# Shaping a minibinder for a winged helix-turn-helix regulator

Our target was a winged helix-turn-helix transcriptional regulator from Bacteroidota, possibly just one domain of it: MKISNGEVVRIAQENNGRLTPQLLSEKTDLTRSEASRKLYLMLSEGVFRYEYDDNYLPVFALSNVVKRALESAGDPSFNYSYVAAKLSDREVISIALEAGGKISVTSLCVKGNVSVDDARNILERLQTKGVFDIEVKDNGSIIYVLNDQDLLK

We began with this 91-residue minibinder: PSILLGVLFEALYGLDPKADPKHEEEIRKQAEKLMEEIKEKLGVKDNDVERPLYDPVTDVMRIYFKGNKYYAEISLVKPFDYKVEVKKRPN

Predicted structure:
């Protein structure tokens, strides 16, 4: 796509965390079709969630993951493109594989360049899906151990 | 107003590079046609719609329905001409 996820997120923030494809096309050089397609791609990536307005037309609202990442950054110059582009489930699994199949919240935060809260939420979600198992260390620290053998093939 | 019609209307903009505001009436007519076909083939109600999912690999829009093991898959045939296929959800 011609426009970054971060540029779209910034425009959504200027519009109370919500966008329509029409508004996006008006604020960018995207066509109406390109704006719709971009927002659907970002929906699939988890950047937006899907809502309806009073006329039952689709509205794209920033997901809680993105809102929390922006709040955790605390910096108005935060690079939204970086947050939106970075951490698919596949990328998290690849980071864990490179680390020998074990990863902590702190390691994902550093290697995935995301907030501690977002790293925690990602790993908890993937553990719930069965991608990781948990090891609890003596000091109460949690290590996530990659459990999906199909990803090693 | 209709949730399914609104979902289809926006889906066609996403699928069709030629869709633009000056063709809105044509796009709406096609969305209405697809809505009627989906209701006939799947027996679904307007408030059963779940969020759509765009698949960029196959360039289709998938619309799922609450409690239905079948979904509608919409694709572009040519500008302003679309088809729907009914497919079974994976278990």
């Amino acid at each position: 796509m011609k426009i970054s996820n971060g540029e779209v997120v910034r425009i959504a923030q200027e519009n109370n965390g919500r966008l329509t494809p029409q508004l996006l096309s008006e604020k960018t050089d995207l066509t109406r079709s390109e704006a719709s397609r971009k927002l659907y791609l970002m929906l699939s990536e988890g950047v937006f969630r899907y809502e309806y307005d009073d006329n039952y037309l689709p509205v794209f609202a920033l997901s809680n993951v993105v809102k929390r990442a922006l709040e955790s950054a605390g910096d108005p110059s935060f690079n939204y493109s970086y947050v939106a582009a970075k951490l698919s489930d596949r990328e998290v699994i690849s980071i864990a594989l490179e680390a020998g199949g074990k990863i902590s919240v702190t390691s994902l935060c550093v290697k995935g360049n995301v907030s501690v809260d977002d790293a925690r939420n990602i790993l908890e979600r993937l553990q719930t899906k069965g991608v990781f198992d948990i090891e609890v260390k003596d000091n109460g620290s949690i290590i996530y151990v990659l459990n999906d053998q199909d990803l090693l093939k | 107003p209709s949730i399914l019609l609104g979902v289809l209307f926006e889906a066609l903009y996403g699928l069709d590079p030629k869709a633009d505001p000056k063709h809105e009436e044509e796009i709406r007519k096609q969305a209405e046609k697809l809505m009627e076909e989906i209701k006939e083939k799947l027996g679904v109600k307007d408030n059963d719609v779940e969020r759509p999912l765009y698949d960029p690999v196959t360039d289709v829009m998938r619309i799922y329905f609450k409690g239905n093991k079948y979904y509608a898959e919409i694709s572009l045939v040519k500008p302003f001409d679309y088809k729907v296929e009914v497919k079974k959800r994976p278990n």

Let's look at the site. The target's helices offered positively charged R32 and R37, polar S33 and S36, and the greasier Y40 and L41. Its strands added a largely aromatic surface of Y50, Y52, Y56, L57 and P58.

The binder's first helix spanned both regions, while residues in its loop and strands from R51 to M61 gathered around target Y40. From here on, residues belong to the binder unless I assign them to the target, and the parent means the best design so far. Every structure and binding effect here was computed; none was measured.

## Trial 1

With G14->Q + V57->K, computed binding went down sharply. In the parent, G14 of the first helix made backbone hydrogen bonds to target S36 and R37, while loop residue V57 had no lasting contact. The variant could not be placed reliably. Glutamine may have crowded that close approach, though neither mutation was tested alone.

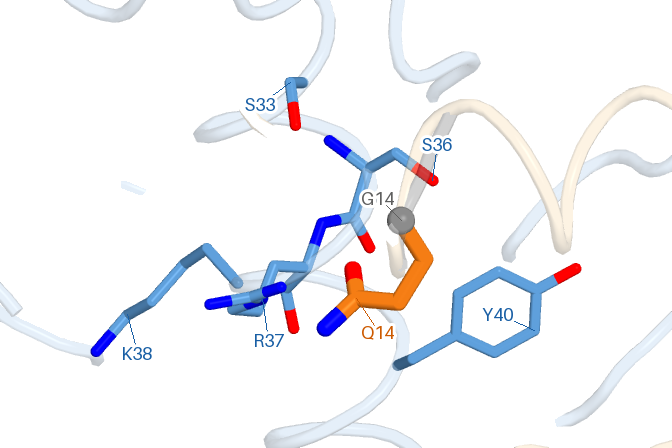
G14->Q is overlaid on the parent's pose near target S36, R37 and Y40, with the old side chain gray, the new one orange and target residues blue. The close-ups each come from a single predicted structure, whose polar contacts are dashed; some don't hold up in repeat predictions, and the text doesn't count them.

## Trial 2

A11->F + R51->V was strongly disfavored by the calculation. Helix residue A11 had grazed target Y40, and loop residue R51 had rested against target Y50. With no dependable pose, we can only suspect that phenylalanine lacked room or valine lacked reach.

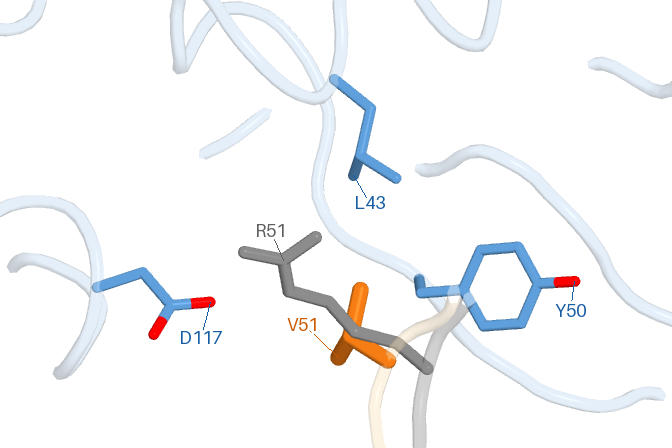
R51->V is shown with target L43, Y50 and D117.

## Trial 3

The modelled interface deteriorated badly with E10->D + R51->I + L53->I. Aspartate kept the salt bridge to target R32 and hydrogen-bonded to target Y40, but gave up glutamate's contacts with target P21 and S36. G14 also lost its bond to that serine. I51 still met target Y50, and strand position 53 lost only a marginal contact. Perhaps the shorter acid could not reach all of glutamate's partners.

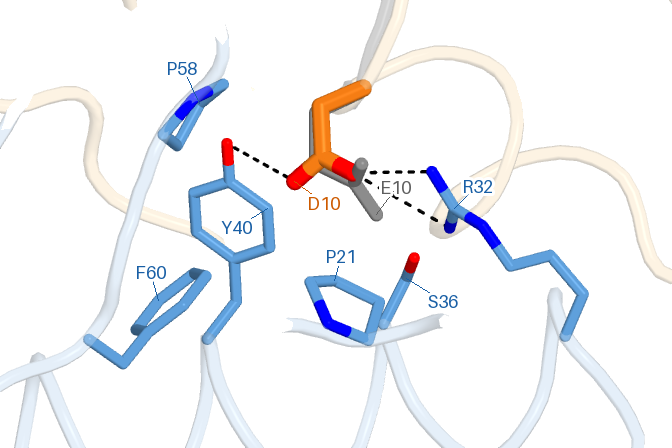
E10->D appears in the variant's pose among target P21, R32, S36 and Y40.

## Trial 4

F9->D + Y13->F + P56->D was predicted to destabilize the complex. Helix position 13 kept its contacts with target R32 and S33, and loop position 56 stayed against target L41. Position 9 no longer brushed target R32, and E10 lost target P58. These modest changes explain little, although a charge beside leucine may have been costly.

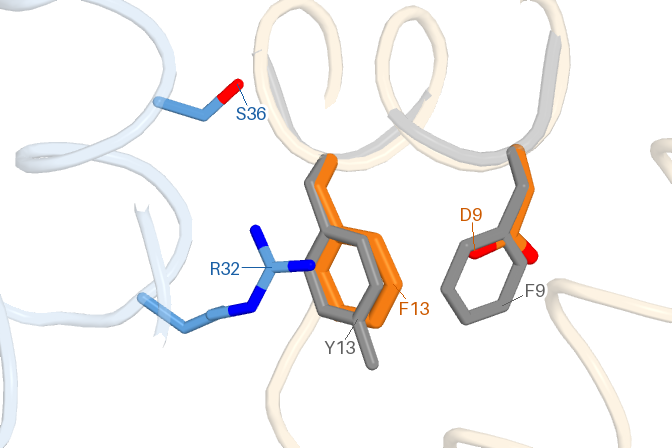
Y13->F + F9->D is shown beside target R32 and S36.

## Trial 5

By the model, P52->A + M61->L was far less likely to bind. Loop residue P52 had lain against target Y40 and Y50, and M61, on the second strand, also met target Y40. No trustworthy pose emerged. Proline's rigid ring and methionine's flexible chain both suit aromatic faces, so either loss could have mattered.

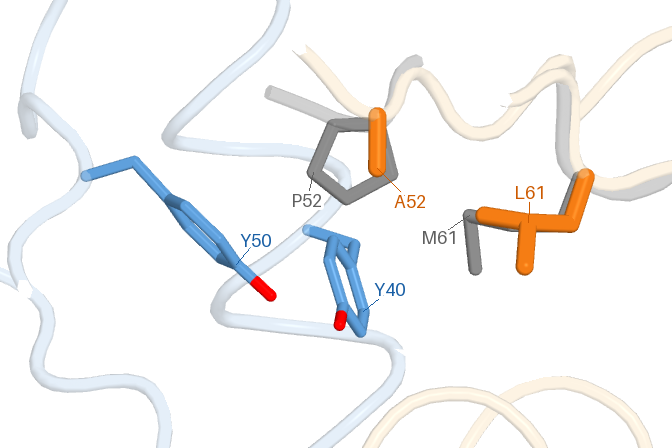
P52->A + M61->L is overlaid on the parent's pose beside target Y40 and Y50.

## Trial 6

G14->W + P52->I sent computed binding steeply down. The parent's contacts here, from G14 to target S36 and R37 and from P52 to target Y40 and Y50, could not be followed into a reliable complex. Tryptophan plausibly overfilled a tight spot, as glutamine may have, but replacing the proline clouded that reading.

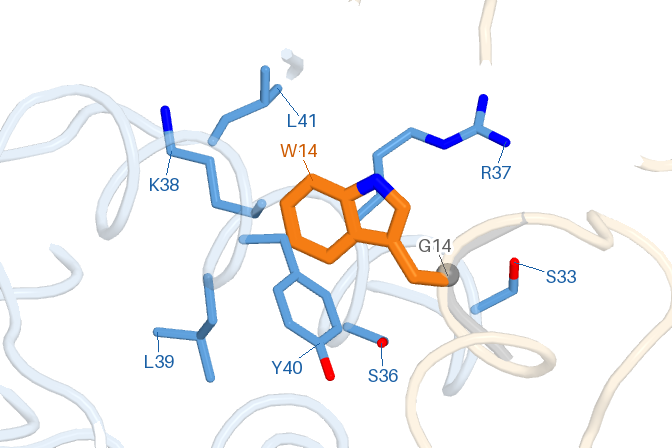
G14->W is overlaid on the parent's pose near target S36, R37, Y40 and L41.

## Trial 7

The calculation heavily disfavored I3->E + L15->F. In the first helix, I3 had nestled against target Y52 and Y56, and L15 had made a backbone hydrogen bond with target R37. The variant's placement was uncertain. A carboxylate would probably shed water reluctantly beside two aromatic rings, and the bulkier F15 may have contributed.

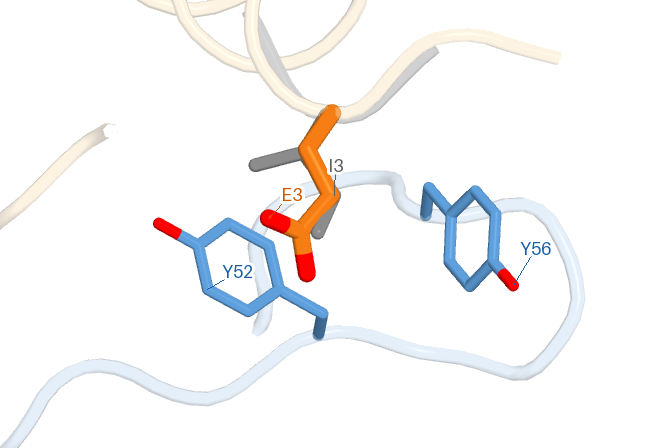
I3->E is overlaid on the parent's pose next to target Y52 and Y56.

## Trial 8

With I3->M + G14->A + H23->N, computed binding went up. Position 14, previously involved through backbone hydrogen bonds, now fitted against target S36 and Y40. M3 retained target Y52 and Y56, and loop position 23 stayed out of steady contact. Alanine may have filled a small gap while steadying the helix, but its share of the gain was not isolated. All three mutations passed into the new parent.

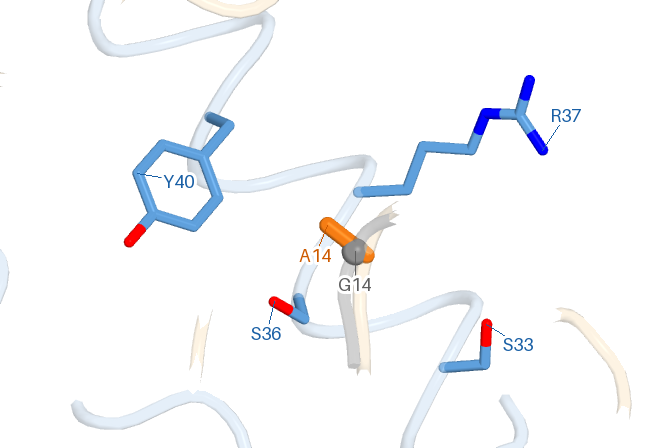
G14->A is shown with target S33, S36, R37 and Y40.

## Trial 9

E10->H + A11->N was predicted to destabilize the complex severely. Glutamate's salt bridge to target R32 and hydrogen bonds to target S36 vanished, and histidine lay against target L57 and P58 in a shifted pose. N11 hydrogen-bonded to target Y40, but P52 and M61 left that ring, and Y54 left target L41. The new contacts apparently could not replace the polar network around E10.

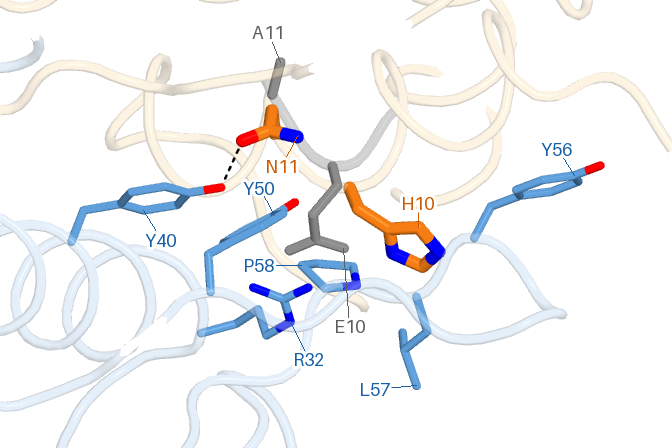
E10->H + A11->N appears in the variant's pose with target R32, Y40, L57 and P58.

## Trial 10

After M3->I + M61->L + G67->N, the modelled interface deteriorated greatly. I3 still met target Y52 and Y56, and loop position 67 had no steady partner either way. However, L61 lost target Y40, and Y54 lost target L41. Branched leucine may have lacked methionine's reach, which would also fit trial 5.

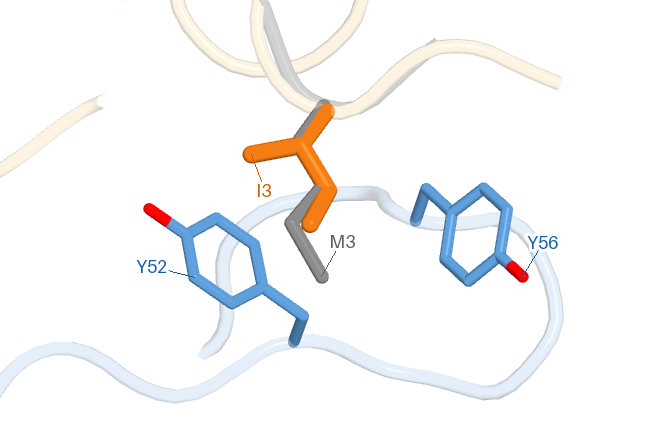
M3->I appears in the variant's pose beside target Y52 and Y56.

## Trial 11

M3->L + E10->A made binding much less likely, by the model. No convincing arrangement was found. Leucine preserved the hydrophobic character facing target Y52 and Y56, whereas alanine removed the carboxylate that had engaged target R32 and S36. I would therefore suspect position 10 first.

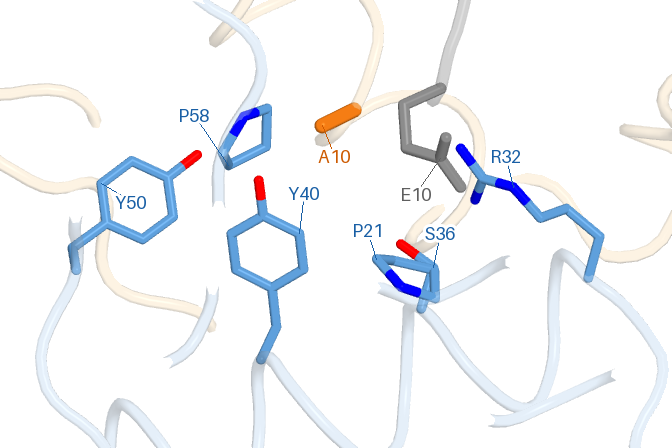
E10->A is shown among target P21, R32, S36, Y40 and P58.

## Trial 12

Computed binding dropped a long way with E10->V + Y13->R. Y13 had leaned on target R32, which also paired with E10. The pose was unresolved, but removing an acid while adding a positive charge near that arginine could have turned attraction into repulsion.

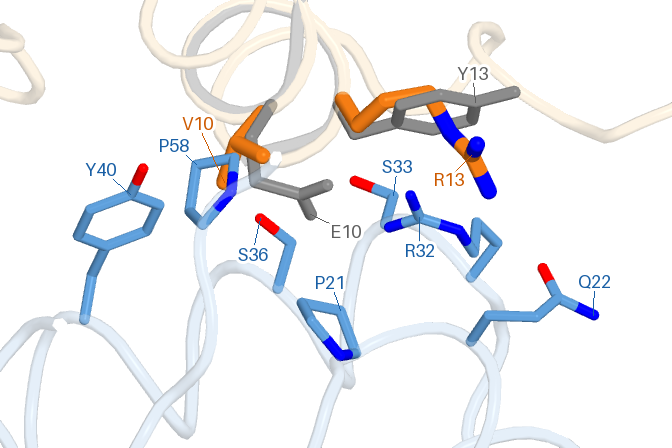
E10->V + Y13->R is overlaid on the parent's pose near target R32, S33 and S36.

## Trial 13

V7->A + D59->G was predicted to stabilize the complex. Helix residue V7 had pressed against target Y50 and Y52, which alanine only skimmed. Meanwhile, M3 gained a backbone hydrogen bond to target Y52 and F9 reached target L57, although Y54 lost target Y40. Strand position 59 surrendered only a faint contact with target R37.

A smaller residue at 7 may have let the helix settle against the target's strands, though the two effects were not separated. Both mutations were carried forward into the parent.

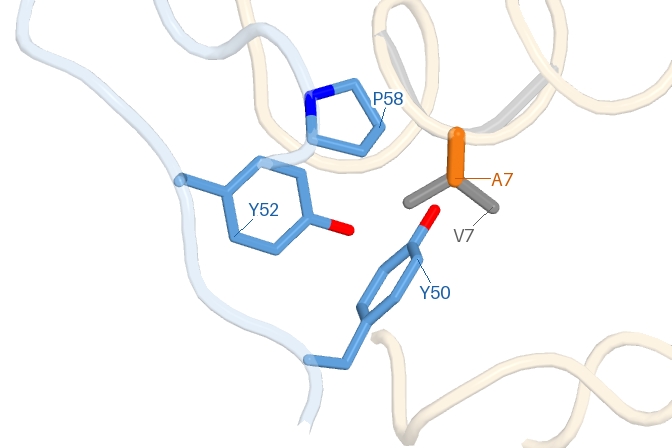
V7->A appears in the variant's pose with target Y50, Y52 and P58.

## Trial 14

M3->A + A19->L + E50->H was disfavored by a wide margin in the calculation. A3 hardly reached target Y52 and Y56 and lost its backbone hydrogen bond, while loop position 19 remained peripheral. The binder shifted, with loop residue H50 meeting target V136, G140 and I142, but F9 lost target L57 and R51 lost target L43. The new patch seemingly did not repay the losses at the main site.

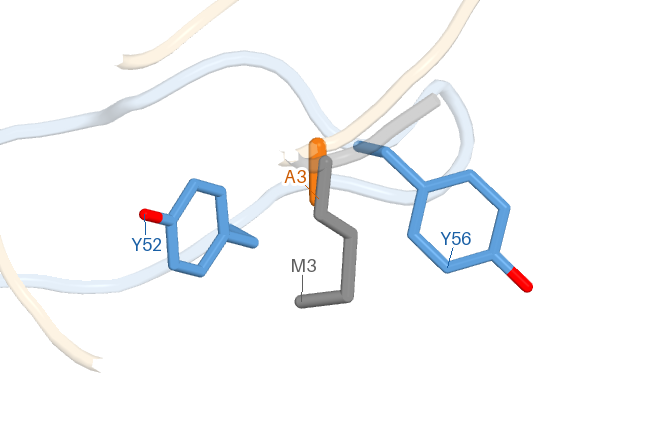
M3->A appears in the variant's pose next to target Y52 and Y56.

## Trial 15

With A7->L + L15->Y + D16->L, the modelled interface deteriorated drastically. A7 had sat lightly among target Y40, Y50, Y52 and P58, L15 had brushed target R37, and loop residue D16 had made a backbone hydrogen bond to target S33. Leucine at 7 may have wedged the surfaces apart, but without a credible pose that remains a guess.

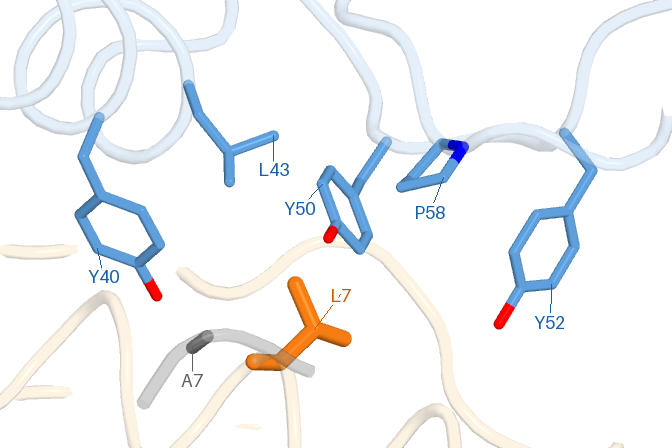
A7->L is shown among target Y40, Y50, Y52 and P58.

## What this target wants

The best design came from trial 13: PSMLLGALFEALYALDPKADPKNEEEIRKQAEKLMEEIKEKLGVKDNDVERPLYDPVTGVMRIYFKGNKYYAEISLVKPFDYKVEVKKRPN

It carried I3->M + V7->A + G14->A + H23->N + D59->G. Its interface was confidently modelled, and its computed binding stood far above that of the start.

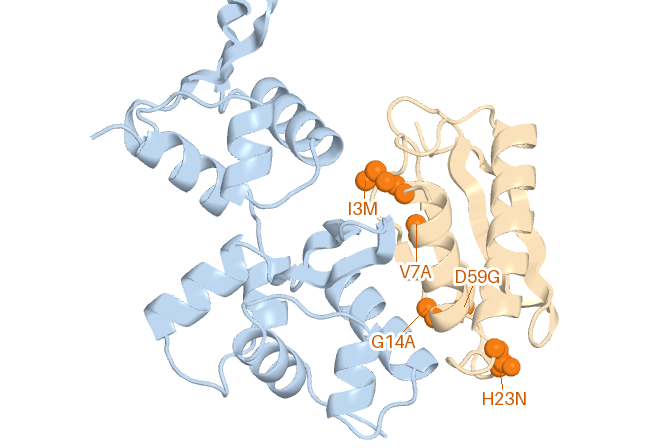
The whole final complex is shown with the target pale blue, the binder pale orange and side chains that differ from the start as orange spheres.

So what should we take away, remembering that mutations always came in groups? The predictions favored a helix with glutamate at 10, bridging target R32 and S36, and an aromatic residue at 13 lying along that arginine. They favored alanine at 7 and 14, where space appeared tight, and a sizeable hydrophobic residue at 3, methionine in the best design, against target Y52 and Y56. F9 added contact with target L57.

Beyond the helix, they favored keeping P52 and M61 on target Y40, Y54 and P56 on target L41, and R51 along target L43 and Y50. By the same calculations, the things to avoid were replacing E10, putting bulky side chains at 7 or 14, making position 3 tiny or acidic, and trading M61 for leucine.